Student: The target is a resolvase/invertase-type recombinase catalytic domain-containing protein from Vibrionaceae.

Target sequence: MKRIGFVLLDQDREMQSYELNKAGCNAVIESLCIDDAIEQLSEGDVLVLWRMDKLAQSVEELKPKLDRVQGCGACLELIFEGLNTCDDGEWLSQLIEVVNKL

Starting antibody Fv, numbered sequentially along each chain: VH: DVQLQESGPSLVKPSQTLSLTCSVTGDSISNIVWSWIRKFPGNRLEYMGYVLNNGIAFYNPSLKSRISITRDTSKNQYYLDLNSVTTEDTATYYCANKNLDYWGQGTLVTVSA VL: DIVLTQSPATLSVTPGNSVSLSCRASQSVFLVLHWYQQKSHESPRLLIKAGFFLNSGIPSRFSGSGSGTDFTLSINSVETEDFGMYFCQQDEGASSTFGGGTKLEIK

Predicted starting complex, target first:
Amino acid sequence: MKRIGFVLLDQDREMQSYELNKAGCNAVIESLCIDDAIEQLSEGDVLVLWRMDKLAQSVEELKPKLDRVQGCGACLELIFEGLNTCDDGEWLSQLIEVVNKL
Amino acid sequence: DVQLQESGPSLVKPSQTLSLTCSVTGDSISNIVWSWIRKFPGNRLEYMGYVLNNGIAFYNPSLKSRISITRDTSKNQYYLDLNSVTTEDTATYYCANKNLDYWGQGTLVTVSA
Amino acid sequence: DIVLTQSPATLSVTPGNSVSLSCRASQSVFLVLHWYQQKSHESPRLLIKAGFFLNSGIPSRFSGSGSGTDFTLSINSVETEDFGMYFCQQDEGASSTFGGGTKLEIK
């Protein structure tokens, strides 16, 4: 089980790096595209982000990204929102359903 | 858990520098990012800026020429300096963490001749 | 700067009834709109994160909805402890802005 942190290269880069450093990650990937981090996920891994808006920039993008994380068998941890889908096996599916209604 | 207390003068004259201190107790200050927010008469809130643990600060563009946010980790203290104040800077000043889920009590600062 | 316009400015309600508070943004806001409560003589209290995540310790009668430019805070069956000011915020780092607030008061 690896904890893969993602830092989106935007105006919040320093804040993201700070929070991920505090949370503890096995690796931190900094990129303009989160797909670079998702590609590193294996079953049982955790994708760690500071805040959900760093996963995607629109509702249309958000659902496919969540589907890919779920499809890998990985968990999602969102530090700001206080979300950890590793602790609740159905949480990611529930989140995807909520996002579909946005 | 974490407790925040603002301190400083309650009255500042125009053109002077408003200087406030946020004192933090509880968890280690080195693991938290701190912000300053103010509330004007009439209930308008303004986000002023924040400082990272490494000392890099980020400021509201409307204040950028007048504001400084700094820290002293050995004292668990965070500081706000606002230069060249006018009566329009009269407000209740709060320190808070960056996520804005821990706030101090607030301190009213009046700018008056 | 993103301007957040809250409406109504004041909302009078009898306890037990449900209410909805509006926050409208001048530009689209995605997942960084948050809701706060401030009672008289108290500091603000974070209620809702990212438009719909309930903050720890907040009663389930509070909920948030909306996206883009139109956001709503709903209070199901208002209790006397709920009266006070409510603010929305968009979190753009140091460029963050707050709405002008809605006062919830007893009818």
């Amino acid at each position: 089980m690896k904890r893969i942190g993602f830092v989106l290269l935007d105006q919040d880069r320093e804040m993201q790096s700070y929070e991920l450093n505090k949370a503890g990650c096995n690796a931190v990937i900094e990129s303009l595209c989160i797909d670079d981090a998702i590609e590193q996920l294996s079953e049982g891994d955790v994708l760690v982000l500071w805040r959900m808006d760093k996963l995607a920039q629109s509702v249309e993008e958000l659902k496919p990204k969540l589907d890919r994380v779920q499809g890998c068998g990985a968990c999602l941890e969102l530090i700001f929102e206080g979300l950890n889908t590793c602790d609740d096996g159905e949480w990611l599916s529930q989140l995807i359903e909520v996002v579909n209604k946005l | 858990d974490v407790q925040l207390q603002e301190s400083g003068p309650s009255l500042v004259k125009p053109s002077q520098t408003l200087s406030l201190t946020c004192s933090v107790t509880g968890d280690s200050i080195s693991n938290i990012v701190w912000s300053w927010i103010r509330k004007f008469p009439g209930n308008r809130l303004e986000y002023m800026g924040y400082v990272l643990n490494n000392g890099i600060a980020f400021y509201n563009p409307s204040l950028k020429s007048r504001i400084s946010i700094t820290r002293d980790t050995s004292k668990n203290q965070y500081y706000l300096d606002l230069n060249s104040v006018t009566t329009e800077d009269t407000a209740t000043y709060y320190c808070a963490n960056k996520n804005l889920d821990y706030w101090g009590q607030g301190t009213l600062v009046t700018v008056s001749a | 700067d993103i301007v957040l316009t809250q409406s109504p400015a004041t909302l009078s309600v009898t306890p037990g009834n449900s209410v909805s508070l509006s926050c409208r943004a001048s530009q689209s806001v995605f997942l960084v709109l948050h809701w706060y409560q401030q009672k008289s003589h108290e500091s603000p209290r974070l209620l809702i994160k990212a438009g719909f995540f309930l903050n720890s310790g907040i009663p389930s009668r509070f909920s948030g909805s909306g996206s883009g430019t139109d956001f709503t805070l709903s209070i199901n069956s208002v209790e006397t402890e709920d009266f006070g000011m409510y603010f929305c915020q968009q979190d753009e780092g140091a460029s963050s802005t707050f709405g002008g607030g809605t006062k919830l008061e007893i009818k």

Tutor: The structures and binding effects here are model predictions, so experiments might show something different.

Student: What happens with VH K98M and VL L31N?

Tutor: The variant is far less likely to bind, by the model. VH K98 originally rests on target M15, and VL L31 on target M52 and D53. The variant has no reliable pose, so contacts cannot explain the drop. The starting design remains the running best.

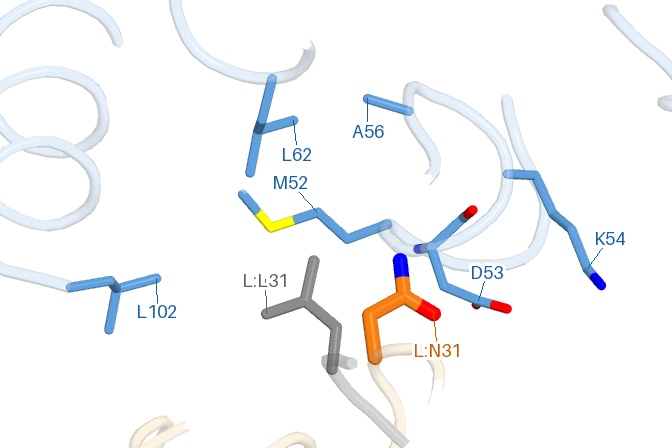
VL L31N, overlaid on the earlier pose near target M52 and D53, with the old side chain gray, the new one orange and target residues blue. Throughout, dashed lines are the polar contacts of just the one model drawn; the text follows the consensus of the predictions, so the two can differ.

Student: And VH L52F with VL E92K?

Tutor: This pair is superior by the score and becomes the running best. In CDR-H2, the aromatic ring extends leucine's contact with target E14 to M15 and Y18. In CDR-L3, glutamate has no stable contact, whereas lysine forms a salt bridge with target D53 and hydrogen bonds to Q57 and, through backbone, Q11. Either gain could outweigh the lysine's closeness to positively charged target K54.

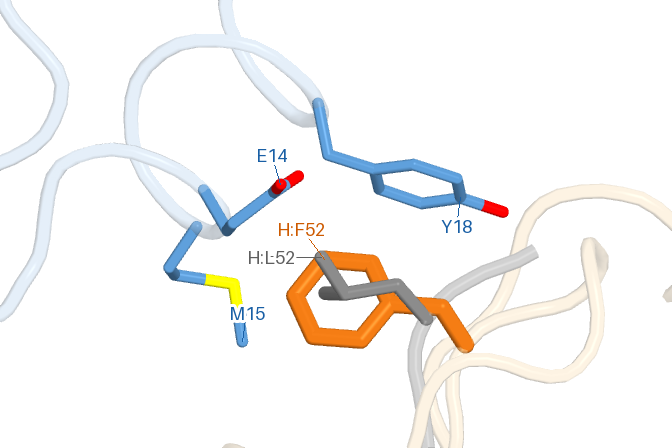
VH L52F beside target E14, M15 and Y18.

Student: What about VL K49H and VL L54T?

Tutor: They are predicted to be very harmful. At framework position 49, histidine still touches target F80 and E81 but lacks lysine's hydrogen bond to the F80 backbone. That loss is the likelier cause, since VL position 54 makes no lasting contact either way.

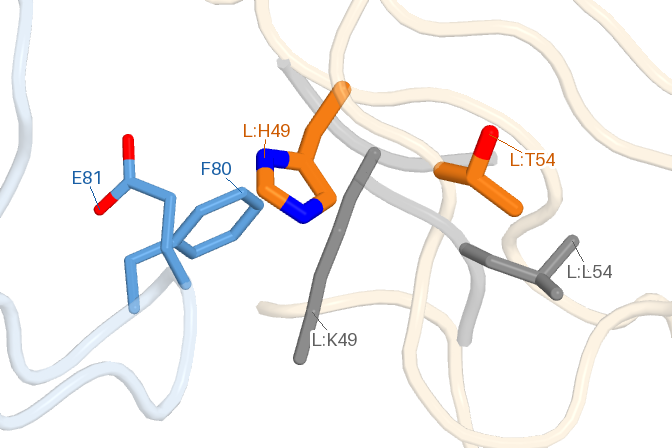
VL K49H and VL L54T, with target F80 and E81.

Student: How do VL V32A and VL F52L fare?

Tutor: Binding is less likely, by the model. Alanine hardly reaches target R51 and D53, which valine lies against. In CDR-L2, leucine trades the ring's contacts with target L95 and V98 for L102. Both smaller side chains may fill their sites less well.

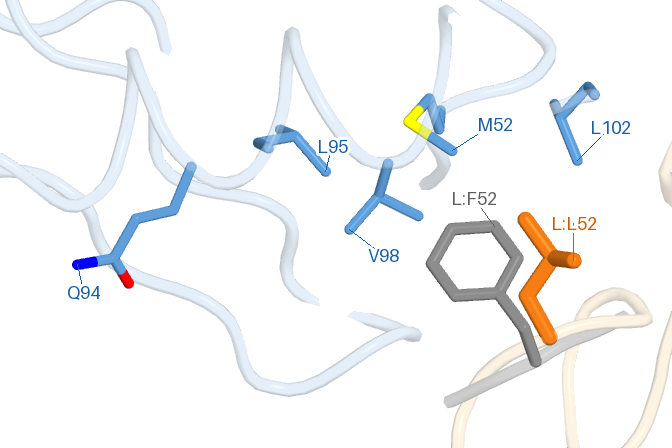
VL F52L near target L95, V98 and L102.

Student: Suppose we combine VL F52I and VL D91H.

Tutor: The result is far inferior by the score. Isoleucine also shifts from target L95 and V98 to L102. Histidine loses aspartate's salt bridge and backbone hydrogen bond with target R51, suggesting that this arginine favors an acidic partner.

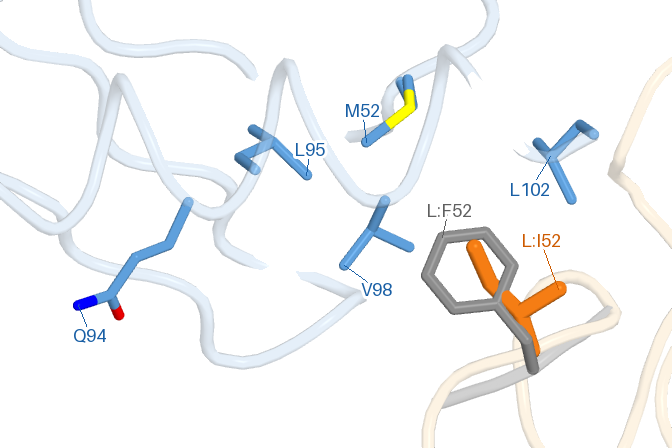
VL F52I with target L95, V98 and L102.

Student: What about VH F52V, VH F58T and VL K49L?

Tutor: The model makes this variant much less likely to bind. Both VH replacements lose the rings' contact with target E14, and VL L49 cannot donate lysine's hydrogen bond to the target F80 backbone. The salt bridge from VL K92 to target D53 also disappears, so the blame is hard to assign.

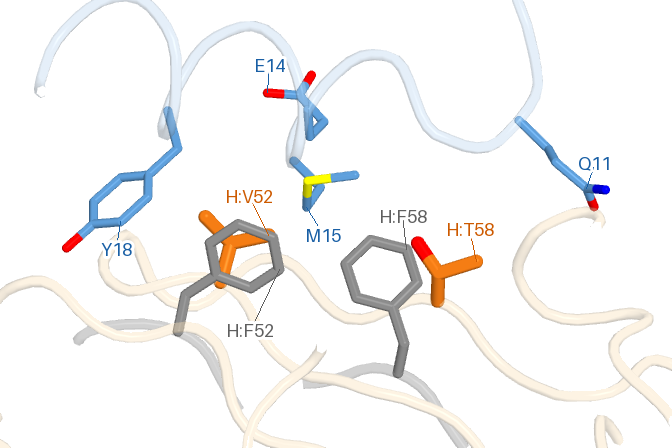
VH F52V and VH F58T, with target E14, M15 and Y18.

Student: And VH N99L with VL A50W?

Tutor: Together they are predicted to be severely harmful. Beforehand, VH N99 touches target F80 and VL A50 touches target E81. Tryptophan might crowd a site that fits alanine, but no trustworthy pose emerges to confirm that.

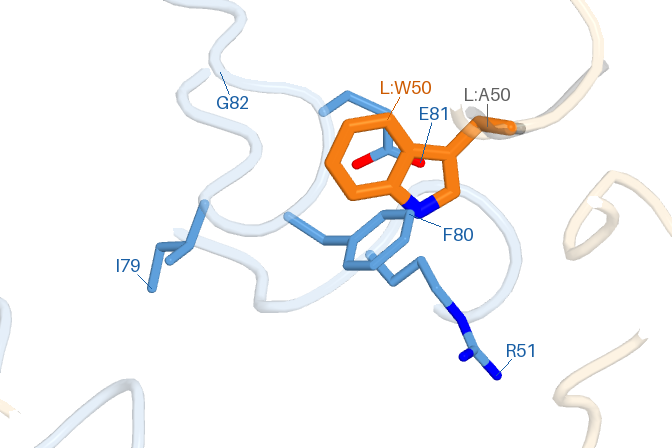
VL A50W, overlaid on the earlier pose near target F80 and E81.

Student: What do VH N31M and VL K92H do?

Tutor: They leave the design inferior by the score. In CDR-H1, methionine keeps the backbone hydrogen bond to target Y18 but loses target K22. Histidine, shorter than lysine and mostly neutral, only grazes target Q57, giving up the D53 salt bridge and the hydrogen bonds.

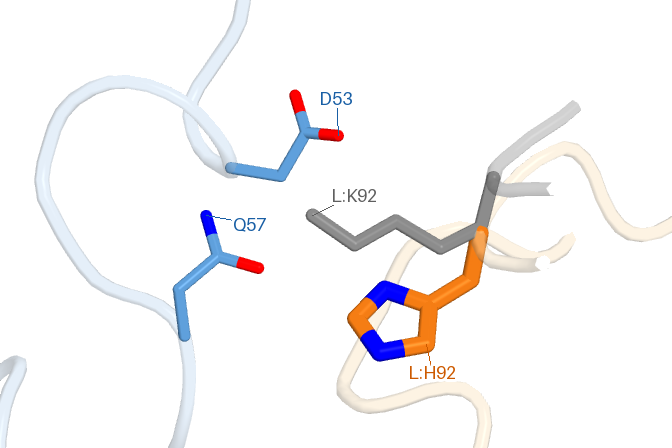
VL K92H near target D53 and Q57.

Student: How about VL F30Y and VL K49F?

Tutor: A large drop in the likelihood of binding follows, by the model. In CDR-L1, phenylalanine lies along target D53 and A56 through V59, while tyrosine keeps just V59 and picks up L102. Replacing VL K49 again removes the hydrogen bond to target F80, so the hydroxyl may not be at fault.

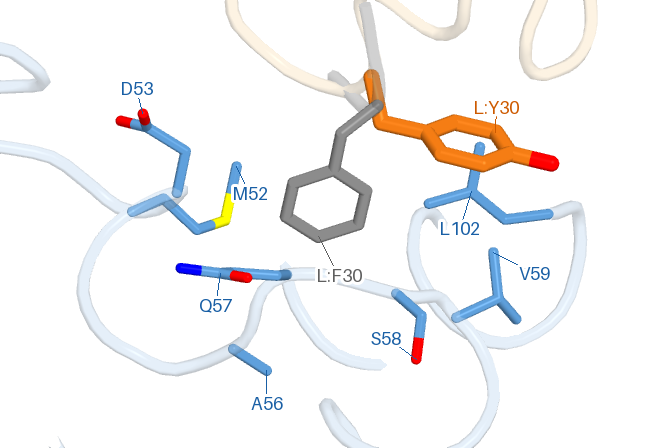
VL F30Y with target D53, A56 through V59, and L102.

Student: And VL F30W with VL G93K?

Tutor: This combination is predicted to be harmful. Tryptophan covers much the same surface as phenylalanine, exchanging target V59 for L62. VL position 93 only brushes target Q11 either way, and VL F52 loses target L95. These modest shifts offer no clear explanation.

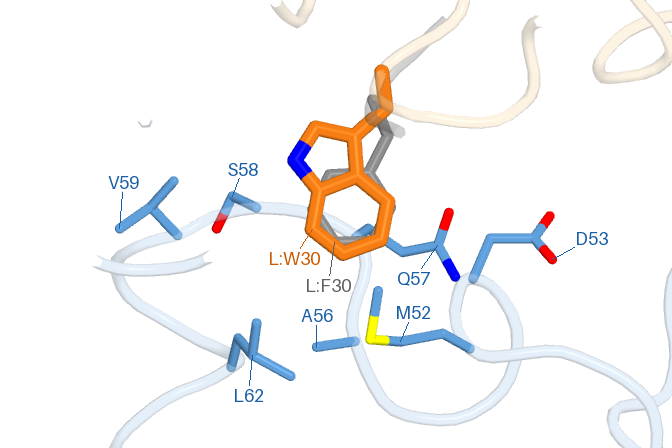
VL F30W beside target D53, A56 through V59, and L62.

Student: What happens with VH I32H and VH N99Y?

Tutor: The variant is more likely to bind, by the model, and becomes the running best. In CDR-H3, asparagine touches only target F80. Tyrosine also lies against M15, E19 and W50, and hydrogen bonds to E19 and W50. A ring with a polar tip seems to suit this mixed pocket. VH H32 may contribute too, making a backbone hydrogen bond to target Y18, which isoleucine scarcely touches.

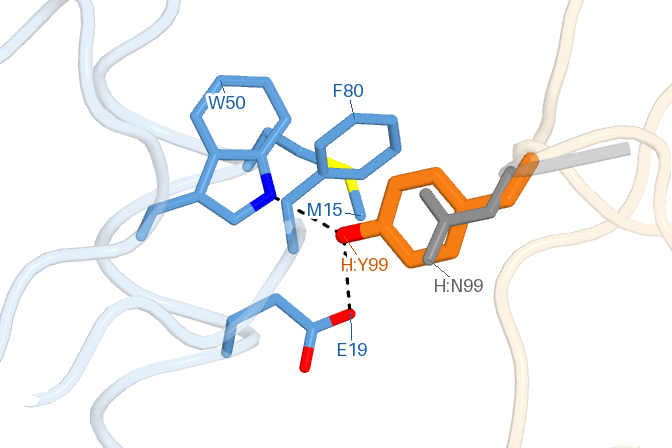
VH N99Y among target M15, E19, W50 and F80.

Student: What about VH Y99W and VL V32N?

Tutor: By the score, they are far inferior. Tryptophan contacts target W50, R51 and F80 but loses M15, E19 and tyrosine's hydrogen bonds, so a larger ring appears to be no substitute. VL N32 gains a hydrogen bond to target D53 while losing valine's contact with R51.

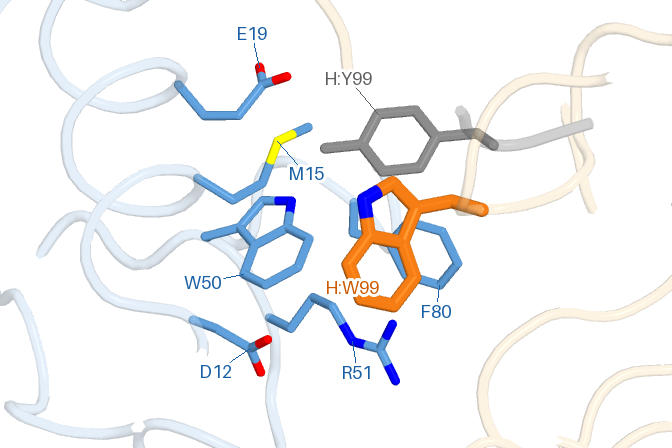
VH Y99W with target M15, E19, W50, R51 and F80.

Student: Suppose we take VH F52L, VL K92D and VL S96T.

Tutor: The predicted effect is strongly harmful. Leucine retreats to target E14 alone, leaving M15 and Y18. Aspartate loses lysine's salt bridge and hydrogen bonds, and target D53 may repel it. VL position 96 has no consistent contact before or after.

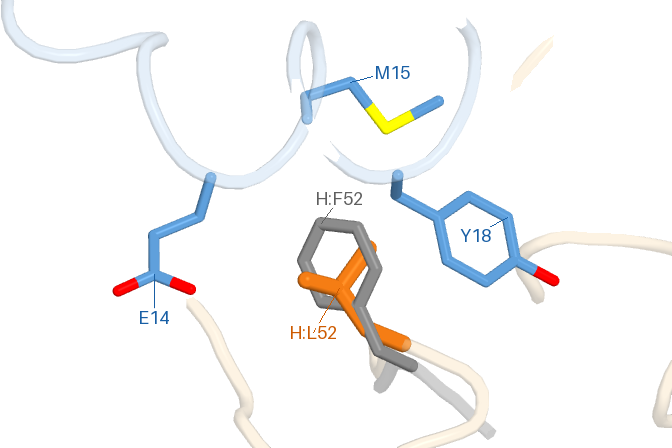
VH F52L near target E14, M15 and Y18.

Student: And VH F58K, VL F53K and VL G93L?

Tutor: They are predicted to be harmless but no help, so the running best stands. VH K58 keeps the contact with target E14 and adds a salt bridge. VL K53 swaps the ring's packing on target M52 and E81 for a hydrogen bond to the E81 backbone. VL position 93 still only skims target Q11. Gains and losses may cancel.

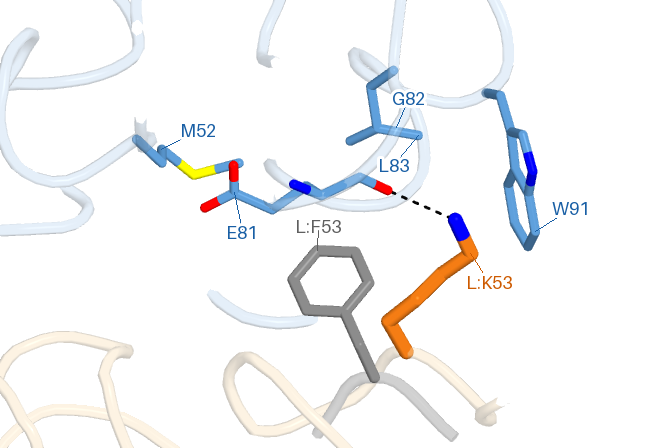
VL F53K near target M52 and E81.

Student: How do VH F52I and VH Y99L fare?

Tutor: This variant is much less likely to bind, by the model. Isoleucine loses the ring's contact with target Y18. Leucine retains target W50 and F80, but neither reaches M15 and E19 nor replaces tyrosine's hydrogen bonds. VL K92 also loses its salt bridge to target D53. Hydrophobicity alone seems insufficient.

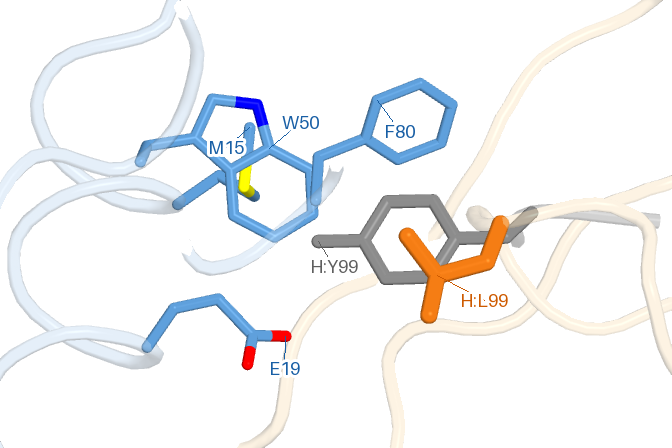
VH Y99L with target M15, E19, W50 and F80.

Student: What about VH I56K, VL F53L and VL N55E?

Tutor: They are predicted to be helpful and are carried into the running best. In CDR-H2, isoleucine makes no stable contact, while lysine reaches target E14 and forms a salt bridge. VL L53 keeps target E81 but gives up M52, which VL F30 now touches. VL position 55 stays out of steady contact. The salt bridge is a plausible cause, though no variant isolates it.

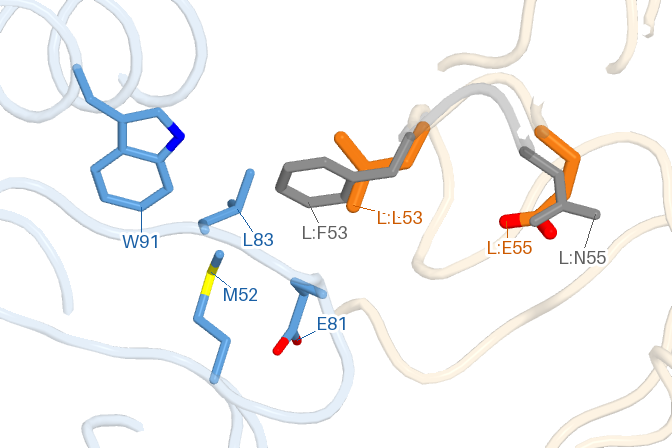
VL F53L and VL N55E, with target M52 and E81.

Student: And VL F52G with VL L53R?

Tutor: That pairing is inferior by the score. Glycine abandons the ring's contact with target V98. Arginine keeps leucine's contact with target E81, hydrogen bonds to its backbone and reaches L83, but this apparently fails to compensate. VL F30 also loses target M52 and L62.

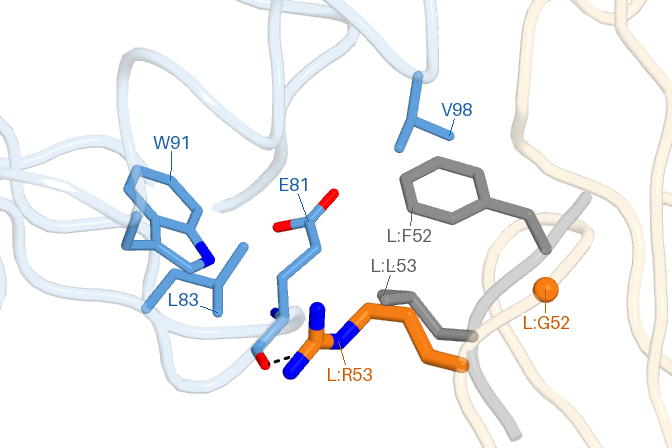
VL L53R and VL F52G, with target E81, L83 and V98.

Student: What do VH N31D and VH H32W do?

Tutor: The variant is about as likely to bind, by the model, and is not kept. VH position 31 retains its hydrogen bonds to target Y18 and K22, and position 32 its bond to Y18. These involve backbone, which may explain the tolerance.

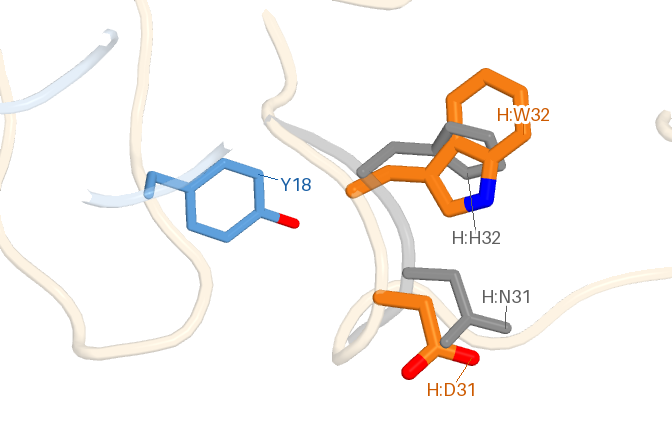
VH N31D and VH H32W beside target Y18.

Student: Which design is best overall?

Tutor: The one carrying VH I32H, L52F, I56K and N99Y, with VL F53L, N55E and E92K. It is far superior to the start by the score, and its interface is predicted with confidence.

Final sequence: VH: DVQLQESGPSLVKPSQTLSLTCSVTGDSISNHVWSWIRKFPGNRLEYMGYVFNNGKAFYNPSLKSRISITRDTSKNQYYLDLNSVTTEDTATYYCANKYLDYWGQGTLVTVSA VL: DIVLTQSPATLSVTPGNSVSLSCRASQSVFLVLHWYQQKSHESPRLLIKAGFLLESGIPSRFSGSGSGTDFTLSINSVETEDFGMYFCQQDKGASSTFGGGTKLEIK

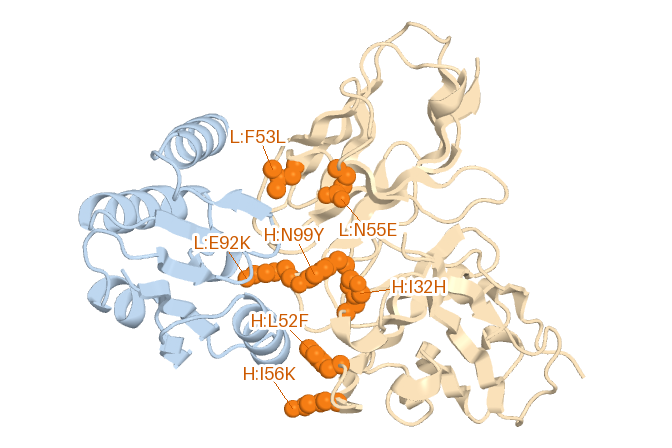
The whole final complex, with the target pale blue, the binder pale orange and side chains that differ from the start as orange spheres.

Student: So what does this target want from a binder?

Tutor: Mutations come in groups here, so each preference is an inference. On VH, the predictions favor phenylalanine at 52 against target E14, M15 and Y18, a nearby lysine at 56 for target E14, and tyrosine at 99 to pack and hydrogen bond among target M15, E19, W50 and F80.

On VL, they favor aspartate at 91 for target R51, lysine at 92 for target D53, and lysine at 49 for the target F80 backbone. Phenylalanine suits VL 30, along target A56 through V59, and VL 52, against target V98.

VH 31 and 32 and VL 53 look more tolerant. The predictions argue against shrinking the favored rings, enlarging VL F30 or VH Y99, or removing the charges at VL 49, 91 and 92.